A binder for this bacterial DUF2007 domain-containing protein has to cover two kinds of surface at once. One is a β-strand, with backbone groups open to hydrogen bonding and basic side chains alongside. The other is a helical face where nonpolar residues lie among glutamates and amides. Any polar group buried there must find a partner to repay the water it loses.

Target sequence: MKRIFTGPSLEAKRLCAELMEIGIRPVERSDHNSSVMGGFTASIPDQVMLFITEEQFEKAAPIINAFMQEQQG

Starting nanobody (VHH): QVQLQESGGGLVQPGGSLRLSCAASGSSLDIYIFGWYRQAPGKQREQVATILLSGSTNYADSVKGRFTISRDNAKNTVYLQMNSLKPEDTAVYYCNALFFDEDTDASNSWGQGTQVTVSS

Numbering runs sequentially along each chain, not by an antibody scheme, and every substitution is in the binder. All structures and outcomes here are computed, and none has been checked by experiment.

## Design 1

Leu98→Gln/Phe100→Leu alters two CDR3 residues. Leu98 rests against target Phe57, Ile64 and Asn65, and Phe100 against target Lys2 and Phe57. Predicted affinity is lower than for the starting nanobody, which remains the running best. No reliable pose emerges. Burying an amide in a largely nonpolar patch may be costly, but the two substitutions cannot be separated.

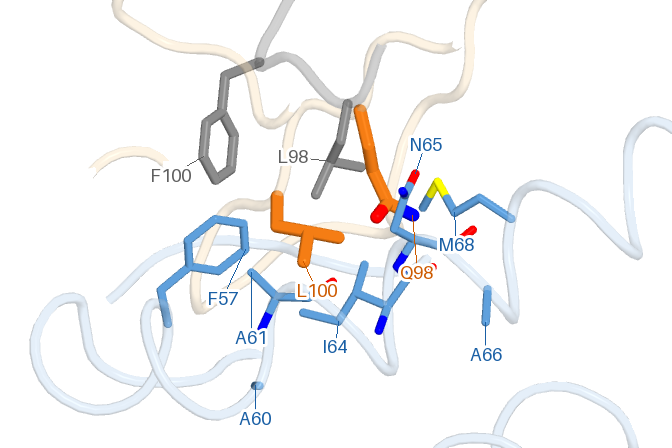
Leu98→Gln/Phe100→Leu overlaid on the earlier pose near target Phe57, Ile64 and Asn65, with old side chains gray, new ones orange and target residues blue. Throughout, dashed lines are the polar contacts of just the one model drawn; the discussion ignores those that don't recur across predictions.

## Design 2

Thr104→Asp/Asn108→Leu also lies in CDR3. Thr104 only grazes target Arg3, while Asn108 hydrogen-bonds to target Asn65, contacts Met68 and bonds through its backbone to Gln72. The design ranks higher and becomes the running best.

Asp104 forms a salt bridge with target Lys2 and pairs backbone to backbone with Arg3. Leu108 covers target Met68, Gln69 and Gln72, keeping the backbone bond. Either gain could outweigh what is lost elsewhere, including binder Asn96's bond to target Gln69.

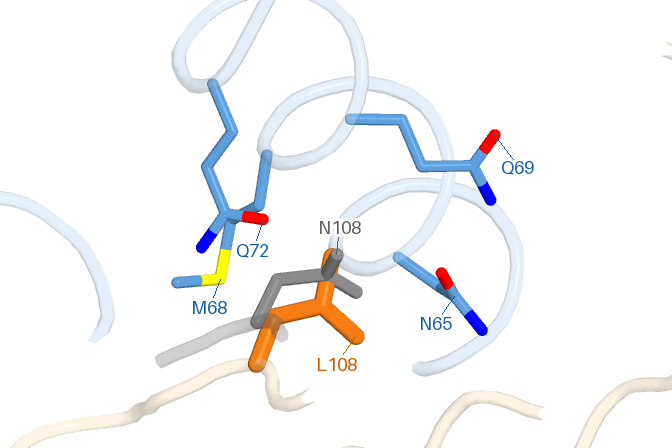
Asn108→Leu beside target Asn65, Met68, Gln69 and Gln72.

## Design 3

The substitutions are Ser54→Tyr/Asn96→Tyr/Ala106→Thr. In CDR2, Ser54 hydrogen-bonds to target Glu58. In CDR3, Asn96 now bonds to target Asn65, and Ala106 pairs with the target's Arg3 backbone while touching Ile4. By the model, this design is far less likely to bind, and it cannot be placed with confidence. All three side chains grow, so crowding is plausible.

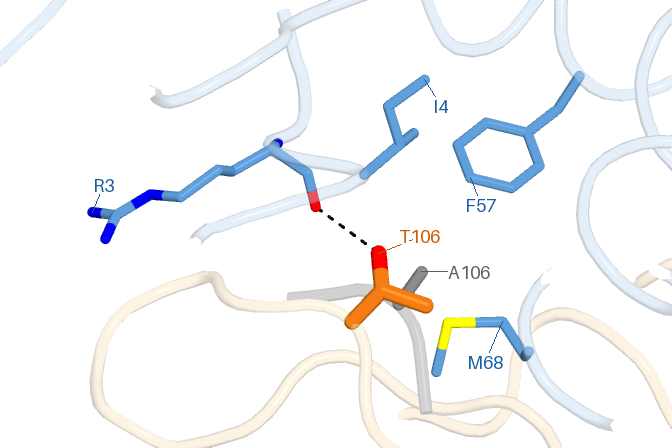
Ala106→Thr among target Arg3, Ile4, Phe57 and Met68.

## Design 4

Asp30→Thr removes a charge from a CDR1 position with no stable target contact. The predicted effect is positive, and the substitution is carried forward. Thr30 makes no lasting contact either, although binder Ala106 now reaches target Phe57. The contacts offer no direct explanation; a change in loop shape or overall charge may contribute.

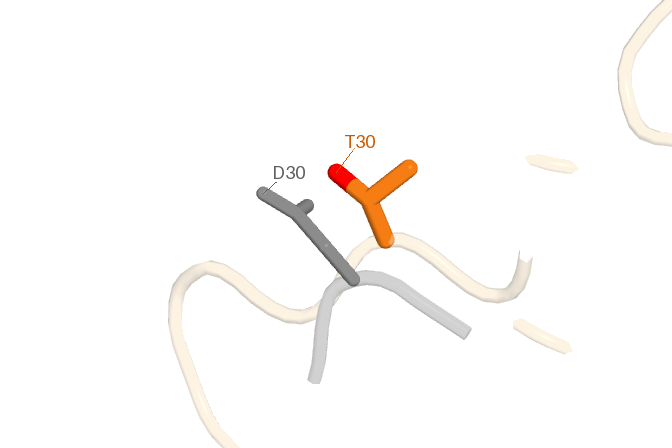
Asp30→Thr, with no target residue near enough to draw.

## Design 5

Leu52→Trp/Asp104→Tyr puts aromatic rings in CDR2 and CDR3. Leu52 lies against target Glu58 and Pro62, and Asp104 holds target Lys2 and the Arg3 backbone. The pair ranks far below the running best. With no trustworthy pose to inspect, the suspects are the bulk of tryptophan against the helix and the removal of the salt bridge.

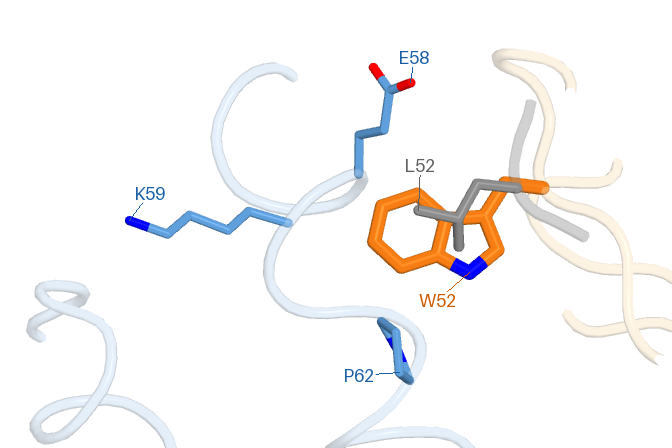
Leu52→Trp near target Glu58, Lys59 and Pro62.

## Design 6

Tyr32→Arg replaces a CDR1 ring that contacts target Phe57 and hydrogen-bonds to target Glu54. Predicted affinity is lower, so Tyr32 stays. Arg32 forms a salt bridge with Glu54 and still touches Phe57. Binder Leu98 gains target Met68, but binder Ala106 loses Phe57. An ion pair here apparently does not make up for a flat ring against the phenylalanine.

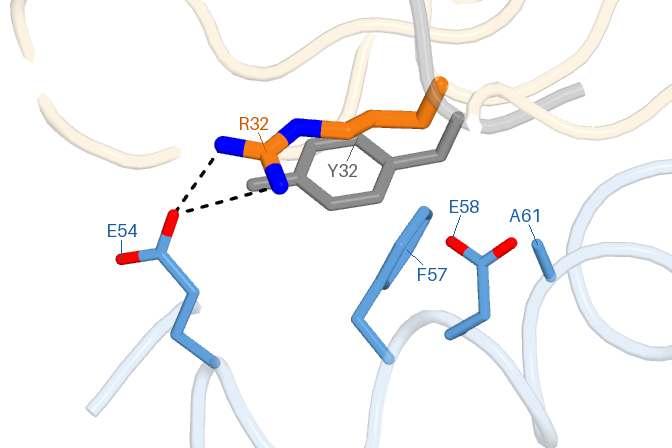
Tyr32→Arg with target Glu54, Phe57, Glu58 and Ala61.

## Design 7

Asp105→Tyr changes a CDR3 residue that lies against target Arg3 and forms a salt bridge with it. The design ranks about level with the running best and is not adopted. Tyr105 stretches along target Arg3, Ile4 and Phe5 and hydrogen-bonds to the Thr6 backbone. Wider coverage of the strand seems roughly to balance the lost ion pair.

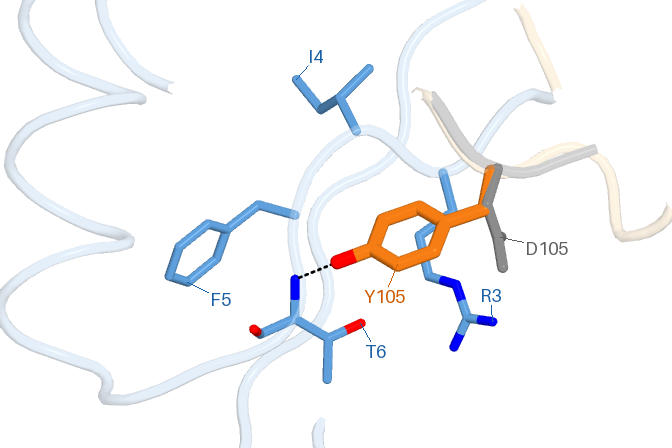
Asp105→Tyr along target Arg3, Ile4, Phe5 and Thr6.

## Design 8

In Leu52→Tyr/Phe100→Glu/Ala106→Tyr, the outgoing Leu52 touches target Glu58 and Pro62, and Phe100 touches target Lys2 and Phe57. Ala106 pairs with target Arg3 and sits against Ile4 and Phe57. The predicted effect is strongly negative, with no dependable pose. A ring may not fit where alanine sat, and glutamate would bring charge up against Phe57, but no cause is isolated.

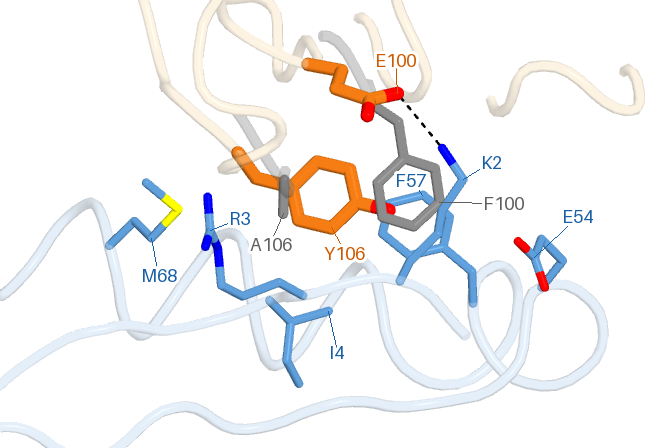
Ala106→Tyr and Phe100→Glu near target Lys2, Arg3, Ile4 and Phe57.

## Design 9

Phe100→Leu/Asp105→Tyr/Ser107→Gln combines three CDR3 changes. Phe100 contacts target Lys2 and Phe57, Asp105 pairs with target Arg3, and Ser107 just brushes target Met68. The model finds this design more likely to bind, and all three enter the running best.

Leu100 keeps both neighbors, Tyr105 again spans target Arg3 to Thr6, and Gln107 hardly reaches Met68. Since Tyr105 alone was neutral, the gain presumably involves one of the others or the combination. Leucine's acceptance here also points to Gln98 as the likelier problem in design 1.

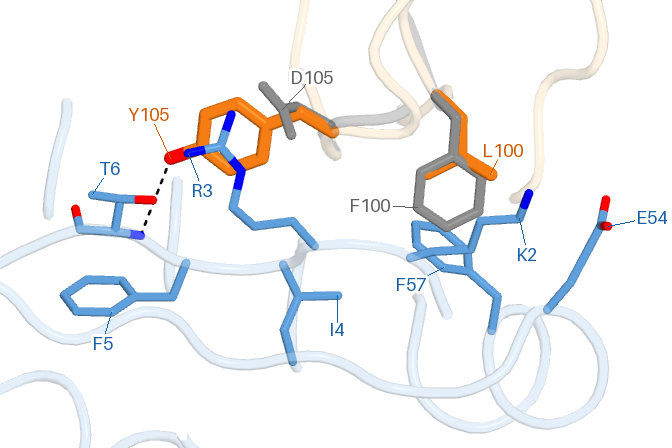
Asp105→Tyr and Phe100→Leu beside target Lys2 to Thr6 and Phe57.

## Design 10

Leu108→Glu adds a charge where leucine covers target Met68 and Gln69 and bonds through its backbone to Gln72. It ranks lower, and Leu108 is retained. Glu108 still touches Met68 and hydrogen-bonds to both target glutamines, but binder Leu98 shifts its contacts and binder Leu52 and Leu53 lose target Glu58. The new bonds probably do not repay partly burying a carboxylate beside methionine.

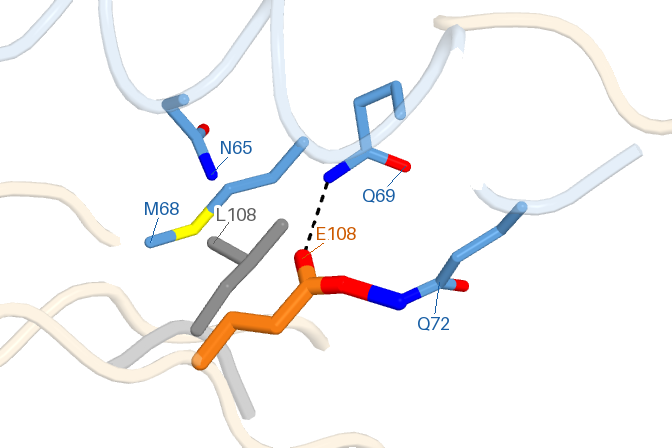
Leu108→Glu facing target Met68, Gln69 and Gln72.

## Design 11

Asp104→Ser/Leu108→Trp replaces the partner of target Lys2 and Arg3 together with the leucine on target Met68 and Gln69. Predicted affinity is much lower, and the pose is uncertain. Serine cannot form the salt bridge and tryptophan may be too large for the helical face; either could be responsible.

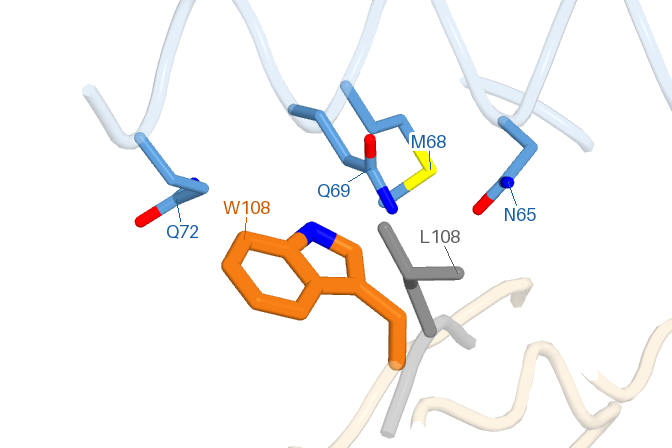
Leu108→Trp near target Asn65, Met68, Gln69 and Gln72.

## Design 12

Tyr105→Arg/Leu108→Phe exchanges the ring along target Arg3 to Thr6 and the leucine over target Met68 and Gln69. This combination is much less likely to bind, by the model.

Arg105 touches only target Arg3, setting two positive charges close together. Phe108 contacts target Met68, Gln69 and Gln72 without the backbone bond, and binder Leu53 and Asn96 lose hydrogen bonds too. Repulsion is a likely contributor, though the phenylalanine may share the blame.

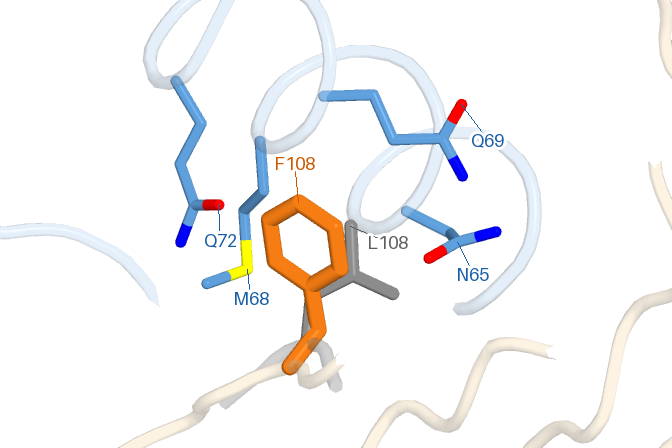
Leu108→Phe against target Met68, Gln69 and Gln72.

## Design 13

Leu100→Tyr/Asp104→Tyr/Leu108→His introduces three rings into CDR3. The outgoing residues contact target Lys2 and Phe57, Lys2 and Arg3, and Met68, Gln69 and Gln72, respectively. The design ranks far lower and yields no credible pose. Losing the salt bridge while making two nonpolar contacts bulkier or more polar could account for this.

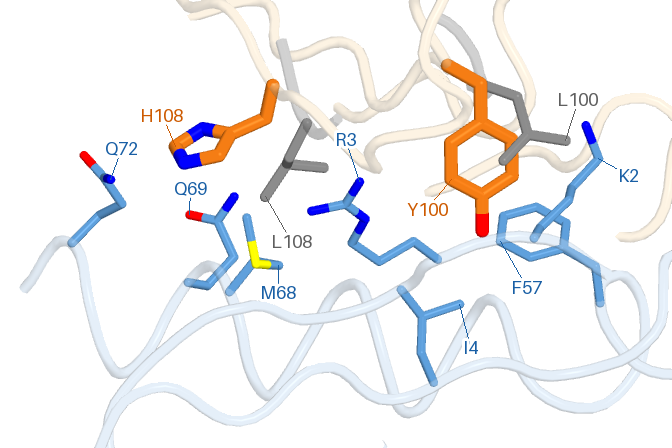
Leu108→His and Leu100→Tyr with target Lys2, Phe57, Met68 and Gln69.

## Design 14

Ile33→Arg/Leu98→Asp/Leu108→Ala changes three aliphatic residues facing the helical surface. Ile33, in CDR1, touches target Ala61, Pro62 and Asn65. Leu98 touches target Phe57, Ala61 and Ile64, and Leu108 covers target Met68 and Gln69. The predicted effect is strongly negative.

The nanobody moves to a different pose, where Arg33 skims target His32, Asn33, Ser34 and Val36, Asp98 meets Val36, and Ala108 has no steady partner. The original site probably depends on the nonpolar surface these three supplied.

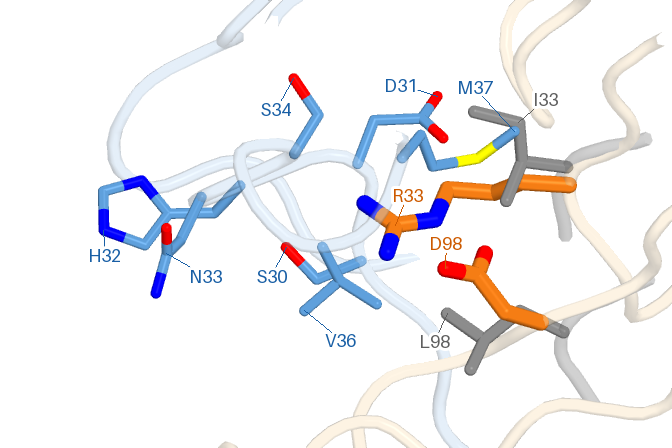
Ile33→Arg and Leu98→Asp near target His32, Asn33, Ser34 and Val36, with the earlier binder overlaid on the variant's pose.

## Design 15

Leu100→Tyr now appears alone, at the position touching target Lys2 and Phe57. Predicted affinity is lower, so leucine stays. Tyr100 has the same two neighbors, and the contacts do not explain the difference. Its larger size or its hydroxyl may suit the space less well.

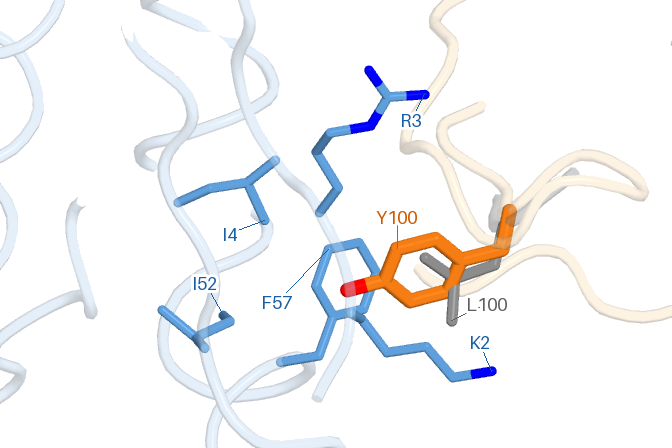
Leu100→Tyr near target Lys2, Ile4, Ile52 and Phe57.

## Design 16

Asn96→His/Leu108→Gly replaces the hydrogen-bond partner of target Asn65 and removes the side chain covering target Met68 and Gln69. The result ranks well below the running best.

His96 bonds to target Gln69 instead, and Gly108 scarcely meets Met68. Binder Tyr32 and Leu98 gain contacts, but CDR2 loses packing and backbone bonds at target Glu58. Uncovering Met68 is a plausible cost, although the histidine may matter too.

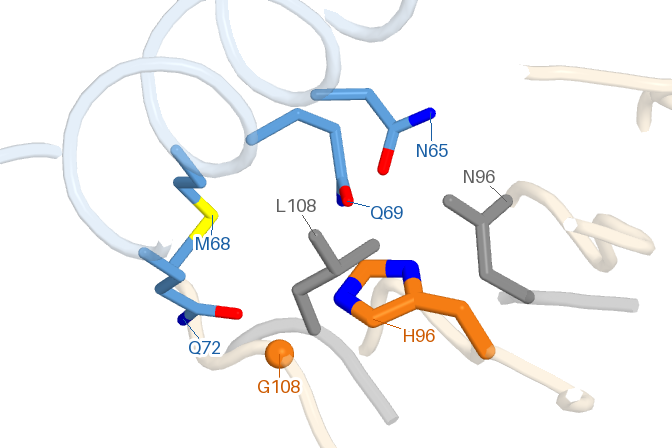
Leu108→Gly and Asn96→His near target Asn65, Met68 and Gln69.

## Design 17

Tyr32→Phe/Phe99→Tyr removes a hydroxyl from CDR1 and adds one to CDR3. Tyr32 bonds to target Glu54 and contacts Phe57, whereas Phe99 has no consistent target contact. Predicted affinity is higher, making this the running best.

Phe32 keeps Phe57 without the Glu54 bond, and Tyr99 still has no steady partner. Binder Leu53 and Ser54 lose their backbone bonds to target Glu58. The contacts do not explain the gain or assign it to either substitution, but as in design 6, the ring seems to matter more than pairing with Glu54.

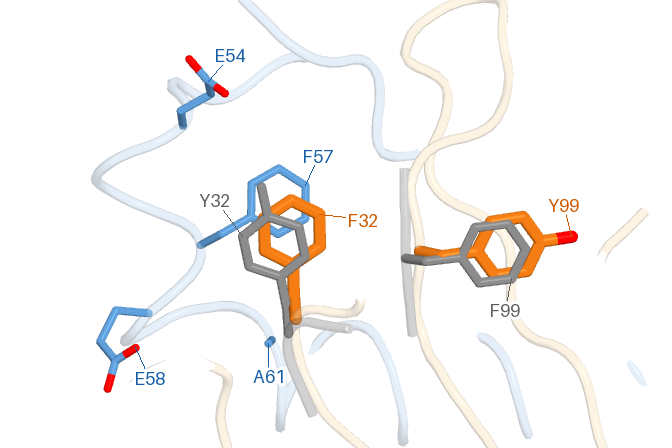
Tyr32→Phe and Phe99→Tyr, shown with target Glu54, Phe57, Glu58 and Ala61.

## Design 18

Phe32→Leu/Asp104→Arg replaces the ring on target Phe57 and reverses the charge paired with target Lys2. By the model, binding is far less likely, and neither is kept. Leu32 still touches Phe57, but Arg104 only grazes target Lys2 and Arg3, without the salt bridge or backbone pairing. Binder Tyr105 also loses target Phe5. A positive charge beside this basic strand is the likelier cause, though the missing ring may add to it.

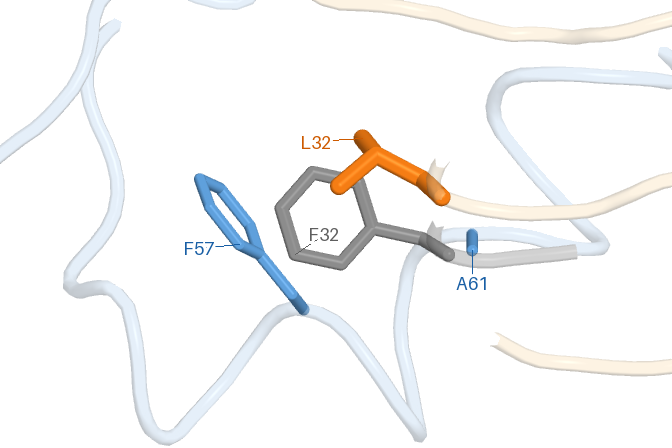
Phe32→Leu beside target Phe57 and Ala61.

## What the predictions favor

The best overall is design 17, which ranks far above the start and has a confidently predicted interface. It carries Asp30→Thr/Tyr32→Phe/Phe99→Tyr/Phe100→Leu/Thr104→Asp/Asp105→Tyr/Ser107→Gln/Asn108→Leu.

Final sequence: QVQLQESGGGLVQPGGSLRLSCAASGSSLTIFIFGWYRQAPGKQREQVATILLSGSTNYADSVKGRFTISRDNAKNTVYLQMNSLKPEDTAVYYCNALYLDEDDYAQLSWGQGTQVTVSS

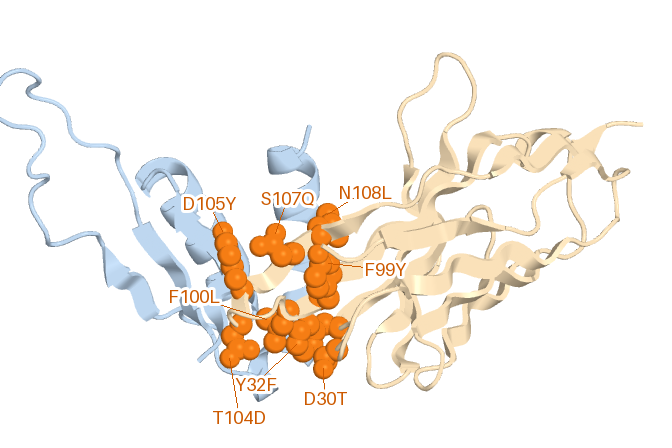
The whole final complex, with the target pale blue, the binder pale orange and side chains that differ from the start as orange spheres.

Along the target strand, the predictions favor backbone pairing with Arg3 from binder positions 104 and 106, an aspartate at 104 for target Lys2, and a small residue at 106. Binder position 105 accepts either aspartate or tyrosine.

On the helical face, they favor nonpolar cover: an aromatic ring at binder 32 and leucines at 98 and 100 around target Phe57, Ile33 and Leu52 near target Pro62, and leucine at 108 over target Met68. Binder Ser54 and Asn96 supply hydrogen bonds to target Glu58 and Asn65, while framework Tyr37 and Trp110 bond to target Gln69 and Gln72.

Single substitutions argue against arginine at binder 32, tyrosine at 100 and glutamate at 108, even where a salt bridge or hydrogen bond is gained. With less certainty, because they come only in combinations, the predictions also disfavor positive charge at 104 or 105, polar residues at 98, larger side chains at 52, 96 and 106, and rings or very small residues at 108.